# Antibody Fv variants against ClpS

The target is the bacterial ATP-dependent Clp protease adapter protein ClpS.

Target sequence: MAVETIQRPATSTVRKPAPRYRVLLHNDDFNSMEHVVESLLKVVPSLTTPQAVDIMMQAHTSGVAVVIICALEHAEFYCEGLQSKGLTSSIEPEE

Starting Fv, numbered sequentially along each chain: VH: QVQLQQSGPRLVRPSQTLSLTCAISGDSVSNRDAKWSWIRQSPSRGLEWLGRTYYHRSWDNDYAVSVKSRITVNPDTSRNQFTLQLNSVTPEDTALYYCARSYPSPEVGSSGFDYWGQGTLVTVSS VL: QSALTQPASVSGSPGQSITISCTGTSSVEINAIFLSWYQQHPDKAPKVLLYEVSKRASGVSSRFSGSKSGNTASLTISGLQAEDQADYHCSSLGNRASLVFGGGTKLTVL

Computed backbone of the complex, before any changes:
Amino acid sequence: MAVETIQRPATSTVRKPAPRYRVLLHNDDFNSMEHVVESLLKVVPSLTTPQAVDIMMQAHTSGVAVVIICALEHAEFYCEGLQSKGLTSSIEPEE
Amino acid sequence: QVQLQQSGPRLVRPSQTLSLTCAISGDSVSNRDAKWSWIRQSPSRGLEWLGRTYYHRSWDNDYAVSVKSRITVNPDTSRNQFTLQLNSVTPEDTALYYCARSYPSPEVGSSGFDYWGQGTLVTVSS
Amino acid sequence: QSALTQPASVSGSPGQSITISCTGTSSVEINAIFLSWYQQHPDKAPKVLLYEVSKRASGVSSRFSGSKSGNTASLTISGLQAEDQADYHCSSLGNRASLVFGGGTKLTVL
């Protein structure tokens, strides 16, 4: 598709970005809540402390949480980083 | 009963490297639940966490941004100890230095320091 | 230039209640899980008083209580006693998993 229609709102212009991936954190009973939050902040430096706490709590209560959505190469980097901290992490396509 | 015993020089000249050792008894430096920190205290800065070493699946370190370019914290499993090296010191590095363990517990939380060394006052002066 | 701001000193008389504040900066948002308070008597290492805002460490008197509102934490000591004269430090988790302390508050009991 070469041209979008002009009927789209100016503030909501849609682009077709590269495919994105979810980096997931899975609940585990091995790691303390504090270690999980510290690891999230170390590996994914764009997270704030409140965001990392929310992610940890969601993994705890729901079994899984989305850490970040990004391009494949970054998702693989973050997933490997989280695994190196002893956490259970995976990636999946957003779509 | 965990005990942390510090050793190292108390006087260091500017531009040299400050080196301190913390010997551990009653626990292992490779205890996967523990993290081993250096913390210093001065009148001008109060308490200042410098960095830590720990073993979770491999050895890892975290360092405070303020000293990251100059600090190394290393474990020594054969002697059951860990060390601080702080390069290129200035008089502003004069402080009382502590080593400390953090260990997840319902009594102090994961980031609480439950055992501390005796402290070493290090003076950086010509 | 501490990442957490505390008053330099506070004072009170025996039996009074006092409150010590700890306020995060633009770079450090205080979070409940990582908020701890330490008591430090002269010539001794700090000792944990409270963790996770308001939980008391083992052996700590119920005269010590804690709270947090927004980016400000508070340590309250009720029924002030001479033995409470000490330095008090707050701590929290900063960015990149760095632990940060407040500048410390000297409590004088008159």
């Amino acid at each position: 598709m070469a041209v979008e229609t002009i009927q789209r709102p100016a503030t909501s212009t849609v682009r077709k970005p590269a495919p994105r991936y979810r980096v997931l954190l899975h609940n585990d009973d091995f790691n303390s809540m504090e270690h999980v939050v510290e690891s999230l902040l170390k590996v994914v430096p764009s997270l704030t402390t409140p965001q990392a706490v929310d992610i940890m709590m969601q993994a705890h209560t729901s079994g899984v949480a989305v850490v970040i959505i990004c391009a494949l190469e970054h998702a693989e980097f973050y997933c490997e980083g989280l695994q190196s901290k002893g956490l259970t992490s995976s990636i999946e396509p957003e779509e | 009963q965990v005990q942390l015993q510090q050793s190292g020089p108390r006087l260091v000249r500017p531009s040299q490297t400050l080196s301190l050792t913390c010997a551990i008894s009653g626990d292992s430096v490779s205890n996967r639940d523990a993290k081993w920190s250096w913390i210093r205290q001065s009148p001008s800065r109060g308490l200042e966490w410098l960095g830590r070493t720990y073993y979770h699946r491999s050895w890892d370190n975290d360092y405070a941004v303020s000293v990251k370019s100059r600090i190394t914290v290393n474990p020594d499993t054969s002697r059951n100890q860990f060390t601080l090296q702080l390069n290129s010191v200035t008089p502003e590095d004069t402080a009382l230095y502590y080593c400390a363990r953090s260990y997840p517990s319902p009594e102090v939380g994961s980031s609480g320091f439950d055992y501390w060394g005796q402290g070493t006052l290090v003076t950086v002066s010509s | 230039q501490s990442a957490l701001t505390q008053p330099a000193s506070v004072s009170g008389s025996p039996g009074q209640s006092i409150t010590i504040s700890c306020t995060g900066t633009s770079s450090v948002e205080i979070n409940a899980i990582f908020l701890s308070w330490y008591q430090q008597h002269p010539d001794k290492a700090p000792k944990v008083l409270l963790y996770e805002v308001s939980k008391r460490a083992s052996g700590v008197s119920s005269r010590f209580s804690g709270s947090k509102s927004g980016n400000t934490a508070s340590l309250t000591i009720s029924g002030l006693q001479a033995e409470d004269q000490a330095d008090y430090h707050c701590s929290s988790l900063g960015n990149r998993a760095s632990l940060v302390f407040g500048g410390g508050t000297k409590l004088t009991v008159l």

All structures and outcomes here are computed, so the effects are plausible predictions that no measurement has confirmed.

Variant 1. Heavy-chain Arg52Ala / light-chain Arg96Tyr ranks lower than the starting design, which remains the template, the best design so far. Heavy-chain Arg52 forms a salt bridge with target Glu38, while light-chain Arg96 only grazes target Leu41 and Pro45. The model cannot place the variant reliably, so its new contacts are unknown. Removing the salt bridge is a plausible cause, although the two changes are not separated.

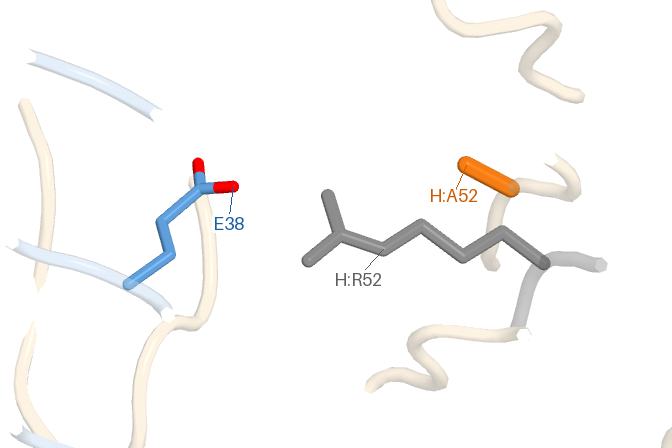
Heavy-chain Arg52Ala beside target Glu38, with the old side chain in gray, the new one in orange and the target in blue. Throughout, dashed lines are the polar contacts of just the one model drawn; the discussion ignores those that don't recur across predictions.

Variant 2. Light-chain Leu99Trp is computed to be favorable and becomes the template. Leu99, in CDR-L3, has no lasting contact with the target, whereas the tryptophan just reaches target Glu38. Elsewhere, heavy-chain Lys35 gains a salt bridge to target Glu34, and heavy-chain Val108 settles against target Met33. Since its own contact is so light, the larger ring may act by adjusting how the neighboring loops sit.

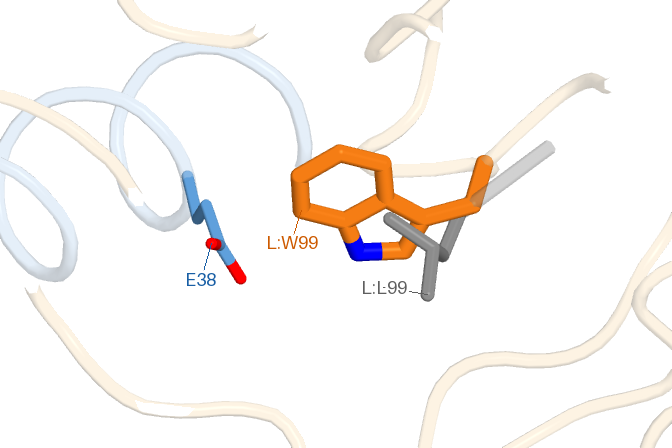
Light-chain Leu99Trp with target Glu38.

Variant 3. With heavy-chain Arg57Thr/Val108Ile, predicted affinity is higher, and both changes are carried forward. In CDR-H2, Arg57 rests against target Gly86, while Thr57 hydrogen-bonds to the backbone of target Ser84. In CDR-H3, Ile108 keeps the hydrophobic contact with target Met33. New packing also appears between heavy-chain Asp62 and target Lys42, and between light-chain Arg96 and target Pro45. The hydrogen bond, the larger hydrophobic side chain or both could be responsible.

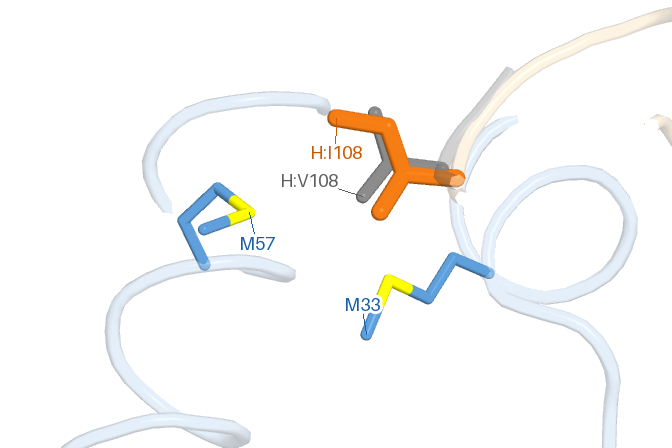
Heavy-chain Val108Ile with target Met33 and Met57.

Variant 4. Light-chain Asn31Glu ranks higher and joins the template. In CDR-L1, Asn31 lies against target Thr49, and the longer glutamate covers both that residue and target Val53. No salt bridge appears, so the benefit may come from the added reach and packing of the side chain.

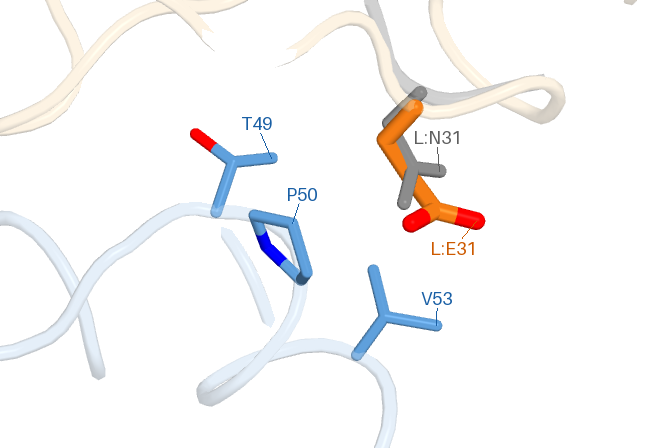
Light-chain Asn31Glu with target Thr49, Pro50 and Val53.

Variant 5. Light-chain Glu31Lys is much less likely to bind, by the model, so Glu31 stays. The lysine still meets target Thr49 but trades target Val53 for Leu41, and light-chain Leu93 loses a backbone hydrogen bond to target Thr49. Length alone therefore seems insufficient here. The reversed charge or the different placement of the side chain may disturb the way the light chain sits around target Thr49.

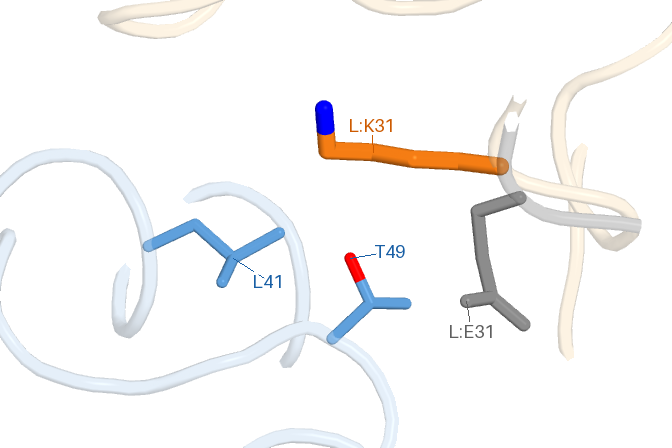
Light-chain Glu31Lys with target Leu41 and Thr49, the old binder superimposed on the new pose.

Variant 6. Heavy-chain Ser58Thr leaves predicted affinity about the same and is not kept. Serine and threonine both only brush target Ser84 from CDR-H2, so the extra methyl group apparently finds nothing useful to do.

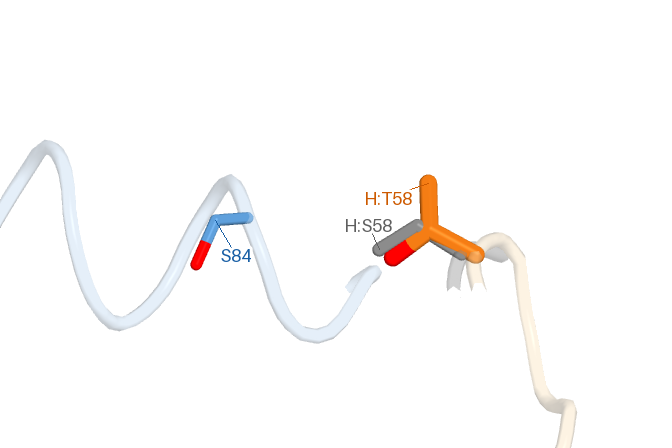
Heavy-chain Ser58Thr with target Ser84.

Variant 7. Light-chain Glu29Phe ranks about level with the template, which is unchanged. Both side chains lie against target Pro50. That an acid and an aromatic ring serve equally well suggests that this CDR-L1 position supplies contact surface, with little need for its charge.

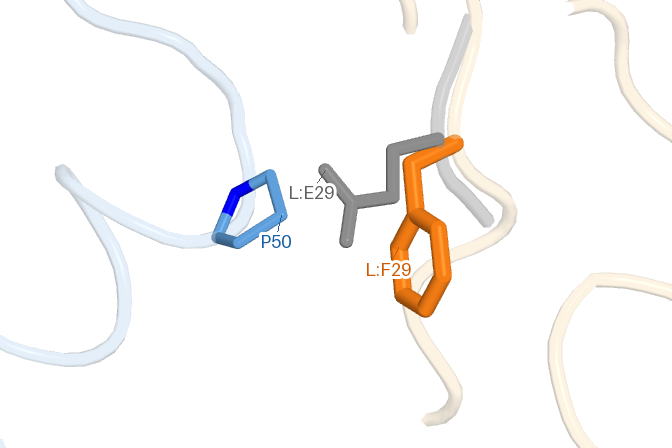
Light-chain Glu29Phe with target Pro50.

Variant 8. Heavy-chain Lys35Tyr / light-chain Arg96Asn is computed to be unfavorable and is dropped. Lys35, in CDR-H1, forms salt bridges with target Glu34 and Glu38 and a hydrogen bond with target His35. Tyrosine keeps only the hydrogen bond. Light-chain Asn96 gives up the arginine's contact with target Pro45, and packing is lost elsewhere at target Met33, Leu41 and Val53. Light-chain Trp99 gains packing with target Glu34 and a hydrogen bond to target Glu38, but these do not compensate. Losing a positive charge beside two acids probably matters, though either change may contribute.

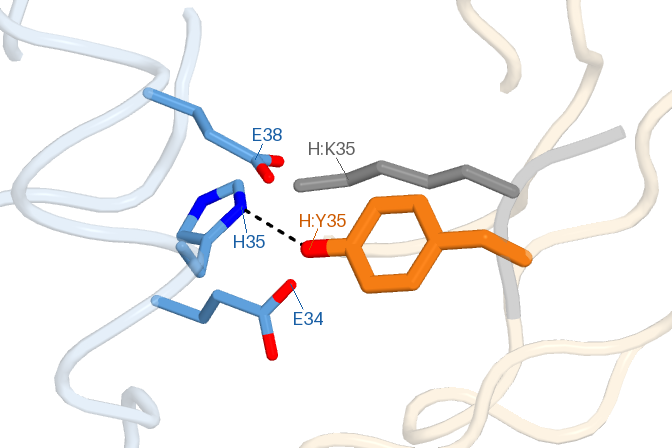
Heavy-chain Lys35Tyr with target Glu34, His35 and Glu38.

Variant 9. Heavy-chain Arg32Trp/Asp60Trp is computed to be roughly neutral, and the template stands. Either residue at position 32 of CDR-H1 only skims target Phe30 and Asn31. In CDR-H2, Trp60 lies across target Ser84 and Lys85 but lacks the aspartate's salt bridge to that lysine. Elsewhere, hydrogen bonds form to target His35 and the Thr49 backbone, light-chain Glu31 reaches target Pro50, and light-chain Phe34 leaves target Thr49. The gains and losses may simply cancel.

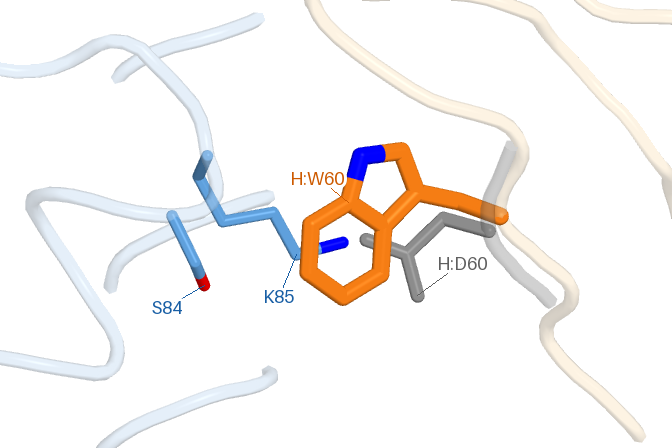
Heavy-chain Asp60Trp with target Ser84 and Lys85.

Variant 10. For light-chain Gly94Lys/Arg96Lys, predicted affinity is lower, and neither change is kept. Within CDR-L3, position 94 remains in marginal contact with target Leu41 and Thr49, and Lys96 meets target Pro45 as the arginine does. The contacts do not explain the drop. Replacing a flexible glycine could strain the loop, but that change is not tested alone here.

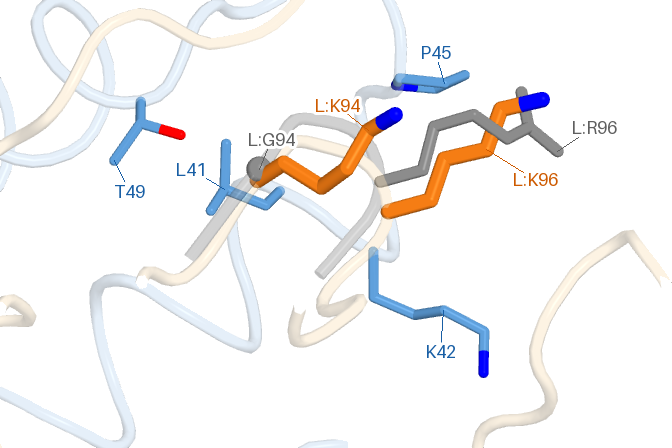
Light-chain Gly94Lys/Arg96Lys with target Leu41, Lys42, Pro45 and Thr49.

Variant 11. Light-chain Ile33Leu is about as likely to bind as the template, by the model, and Ile33 is retained. Both isomers sit against target Val53 from CDR-L1, and either seems to satisfy this hydrophobic spot. Light-chain Phe34 loses its contact with target Thr49 at no evident cost.

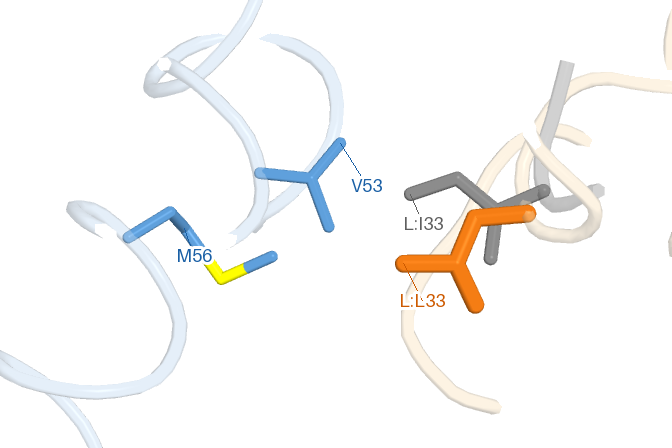
Light-chain Ile33Leu with target Val53 and Met56.

Variant 12. Heavy-chain Lys35His / light-chain Ile33Asn ranks far lower and is set aside. The histidine, shorter and mostly uncharged, hardly reaches target Glu34 and Glu38, losing both salt bridges and the hydrogen bond to target His35. Polar light-chain Asn33 keeps only a faint contact with target Val53. New bonds from heavy-chain Tyr54 and Asp60 to target Lys42, and between the backbones of heavy-chain Ile108 and target Glu34, do not make up the difference. The large drop may reflect weakening a charged contact and a hydrophobic one together.

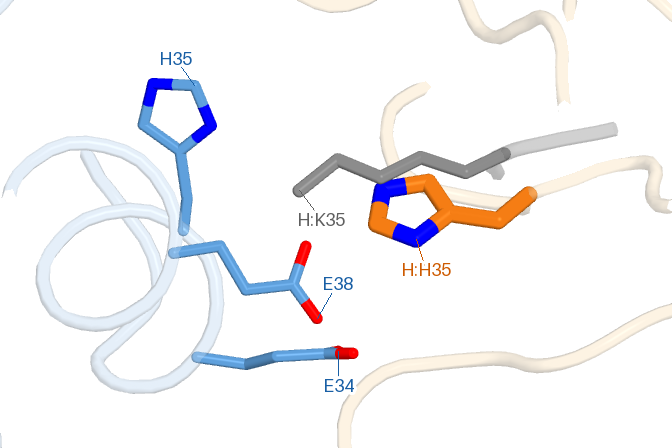
Heavy-chain Lys35His with target Glu34, His35 and Glu38.

Variant 13. Heavy-chain Arg52Ser / light-chain Trp99Pro is computed to be strongly unfavorable, leaving the template as it is. Both original residues meet target Glu38, the arginine through a salt bridge and the tryptophan lightly, and neither replacement holds a target contact. Heavy-chain Lys35 also loses its bonds to target Glu34 and His35, and light-chain Glu29 leaves target Pro50. Heavy-chain Ser110 and His56 pick up hydrogen bonds to target Glu34 and His35, respectively. As in variant 1, the missing arginine is a likely factor, and proline may also distort CDR-L3.

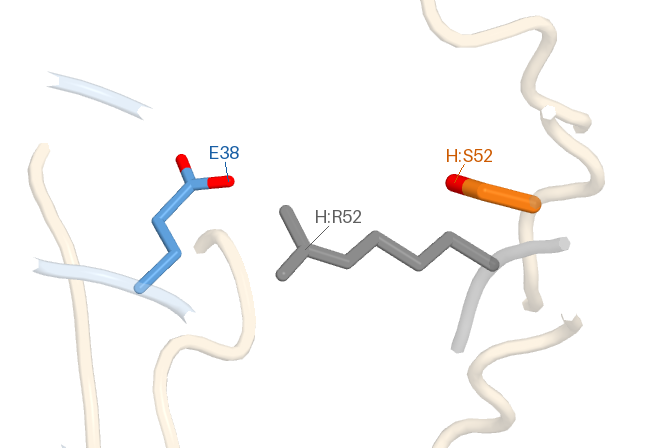
Heavy-chain Arg52Ser with target Glu38.

Variant 14. Heavy-chain Pro104Leu lowers predicted affinity and is not carried forward. Pro104, in CDR-H3, rests on target Ser32, whereas leucine lies against target Glu34. Heavy-chain Pro106 gains contact with target Asn31. Three contacts disappear: the salt bridge from heavy-chain Lys35 to target Glu34, heavy-chain Ile108 against target Met33, and light-chain Ile33 against target Val53. The bulkier residue may shift the loop without offering enough in return.

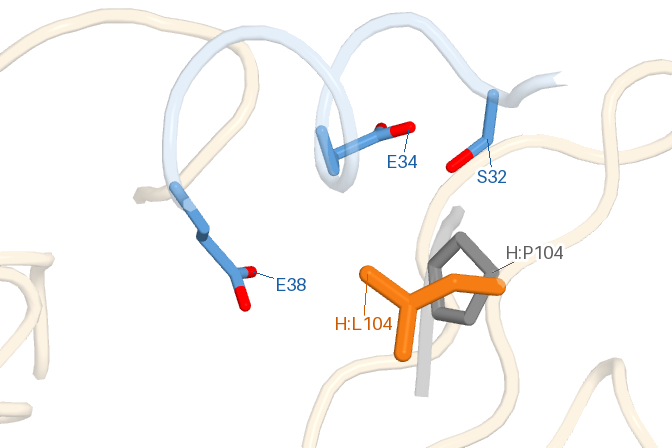
Heavy-chain Pro104Leu with target Ser32, Glu34 and Glu38.

Variant 15. Heavy-chain Ser58Arg/Pro104Ser is more likely to bind, by the model, and becomes the template. Arg58 turns a glancing contact with target Ser84 into a hydrogen bond, despite the nearby positive charge of target Lys85. Ser104 hydrogen-bonds to target Ser32 and touches target Glu34, while heavy-chain Pro106 now lies along target Phe30, Asn31 and Ser32. The same three contacts are lost as in variant 14, so those losses alone do not decide the outcome. The new hydrogen bonds and loop packing probably outweigh them, but neither change can take sole credit.

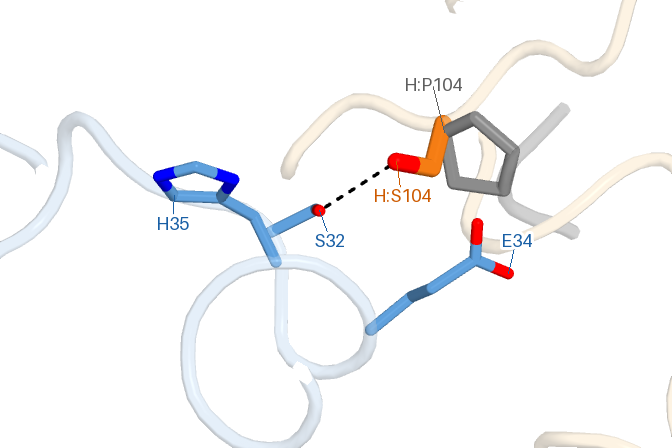
Heavy-chain Pro104Ser with target Ser32, Glu34 and His35.

Variant 16. Light-chain Gly94Ala makes no clear difference to the ranking, and Gly94 stays. The backbone hydrogen bond to target Thr49 survives, and light-chain Asn95 adds packing with target Thr48 and a backbone hydrogen bond to target Thr49. A methyl group appears to fit, so the drop in variant 10 is unlikely to reflect a strict need for glycine.

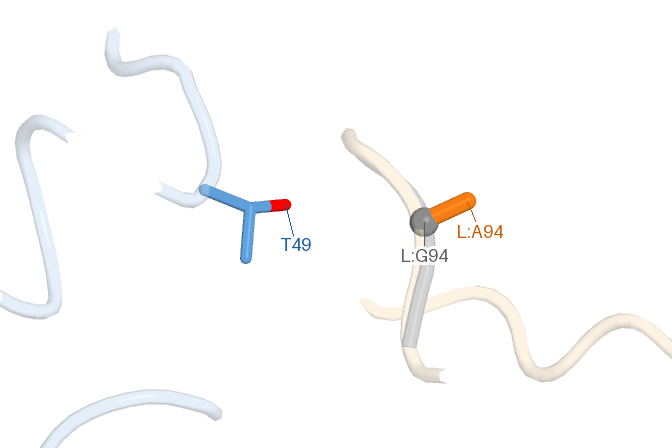
Light-chain Gly94Ala with target Thr49.

Variant 17. With heavy-chain Asn61Gln, predicted affinity is essentially unchanged, and the template keeps Asn61. This CDR-H2 residue hydrogen-bonds to target Lys42 through its backbone in both designs, which is presumably why a longer side chain matters little.

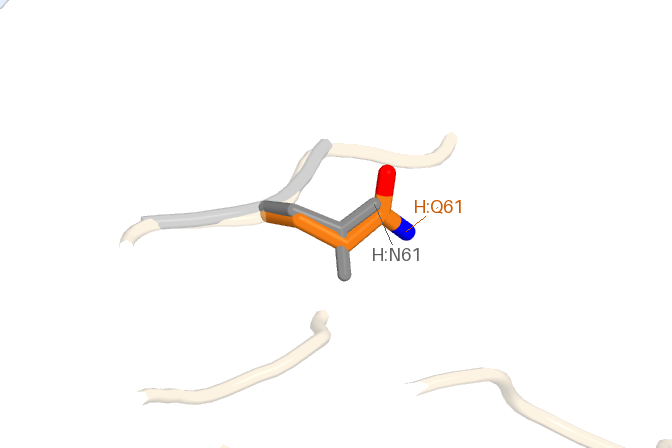
Heavy-chain Asn61Gln, with no target residue near enough to be drawn.

Variant 18. Heavy-chain Ser104Thr ranks far lower, and Ser104 is retained. Threonine preserves both the hydrogen bond to target Ser32 and the contact with target Glu34. The visible loss is at light-chain Trp99, which no longer lies against target Glu34 or hydrogen-bonds to target Glu38. The extra methyl group may crowd a tight junction between CDR-H3, CDR-L3 and the target helix.

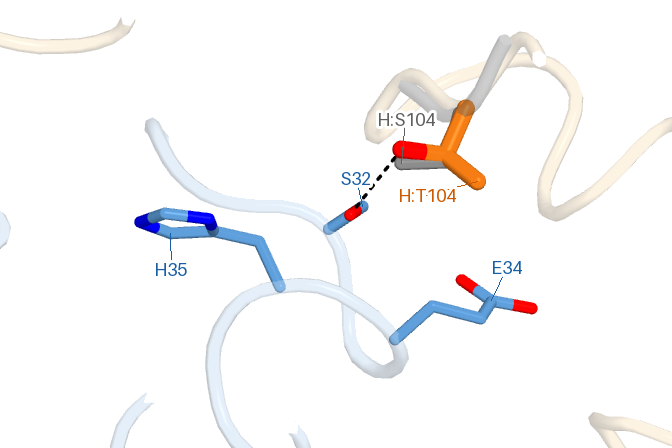
Heavy-chain Ser104Thr with target Ser32, Glu34 and His35.

The best design overall is variant 15, which ranks far higher than the start and has a confidently predicted interface. It carries heavy-chain Arg57Thr/Ser58Arg/Pro104Ser/Val108Ile and light-chain Asn31Glu/Leu99Trp.

Final Fv: VH: QVQLQQSGPRLVRPSQTLSLTCAISGDSVSNRDAKWSWIRQSPSRGLEWLGRTYYHTRWDNDYAVSVKSRITVNPDTSRNQFTLQLNSVTPEDTALYYCARSYSSPEIGSSGFDYWGQGTLVTVSS VL: QSALTQPASVSGSPGQSITISCTGTSSVEIEAIFLSWYQQHPDKAPKVLLYEVSKRASGVSSRFSGSKSGNTASLTISGLQAEDQADYHCSSLGNRASWVFGGGTKLTVL

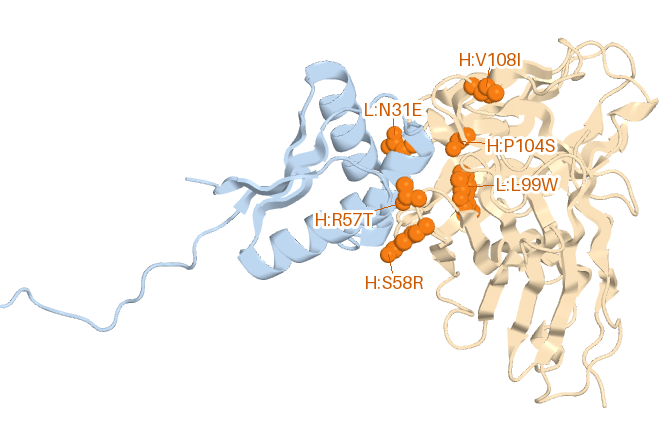
The whole final complex, with the target in pale blue, the binder in pale orange and the side chains that differ from the start as orange spheres.

The predictions favor a binder built around the target helix bearing Glu34, His35 and Glu38. Long, positive side chains at heavy-chain 35 and 52 pair with target Glu38, and every variant that removes one ranks lower, although each also carries a second change. Tryptophan at light-chain 99 adds packing and a hydrogen bond on the same helix, alongside hydrophobic light-chain Phe34 and Leu93. At heavy-chain 104, the model favors a small serine facing target Ser32, with heavy-chain Pro106 resting on the adjoining target loop.

Around target Thr49, Pro50 and Val53, the predictions favor glutamate at light-chain 31 and accept either isoleucine or leucine at light-chain 33. Near target Ser84, the favored designs carry hydrogen-bond donors at heavy-chain 57 and 58, though neither benefit is isolated. Light-chain 29 and heavy-chain 32, 60 and 61 tolerate the replacements tried, without gain.

The changes to avoid, by the model, are removing positive charge opposite target Glu38, placing leucine or threonine at heavy-chain 104, and putting lysine at light-chain 31. A polar residue at light-chain 33 and a long, charged one at light-chain 94 are also suspect, on the weaker evidence of paired changes.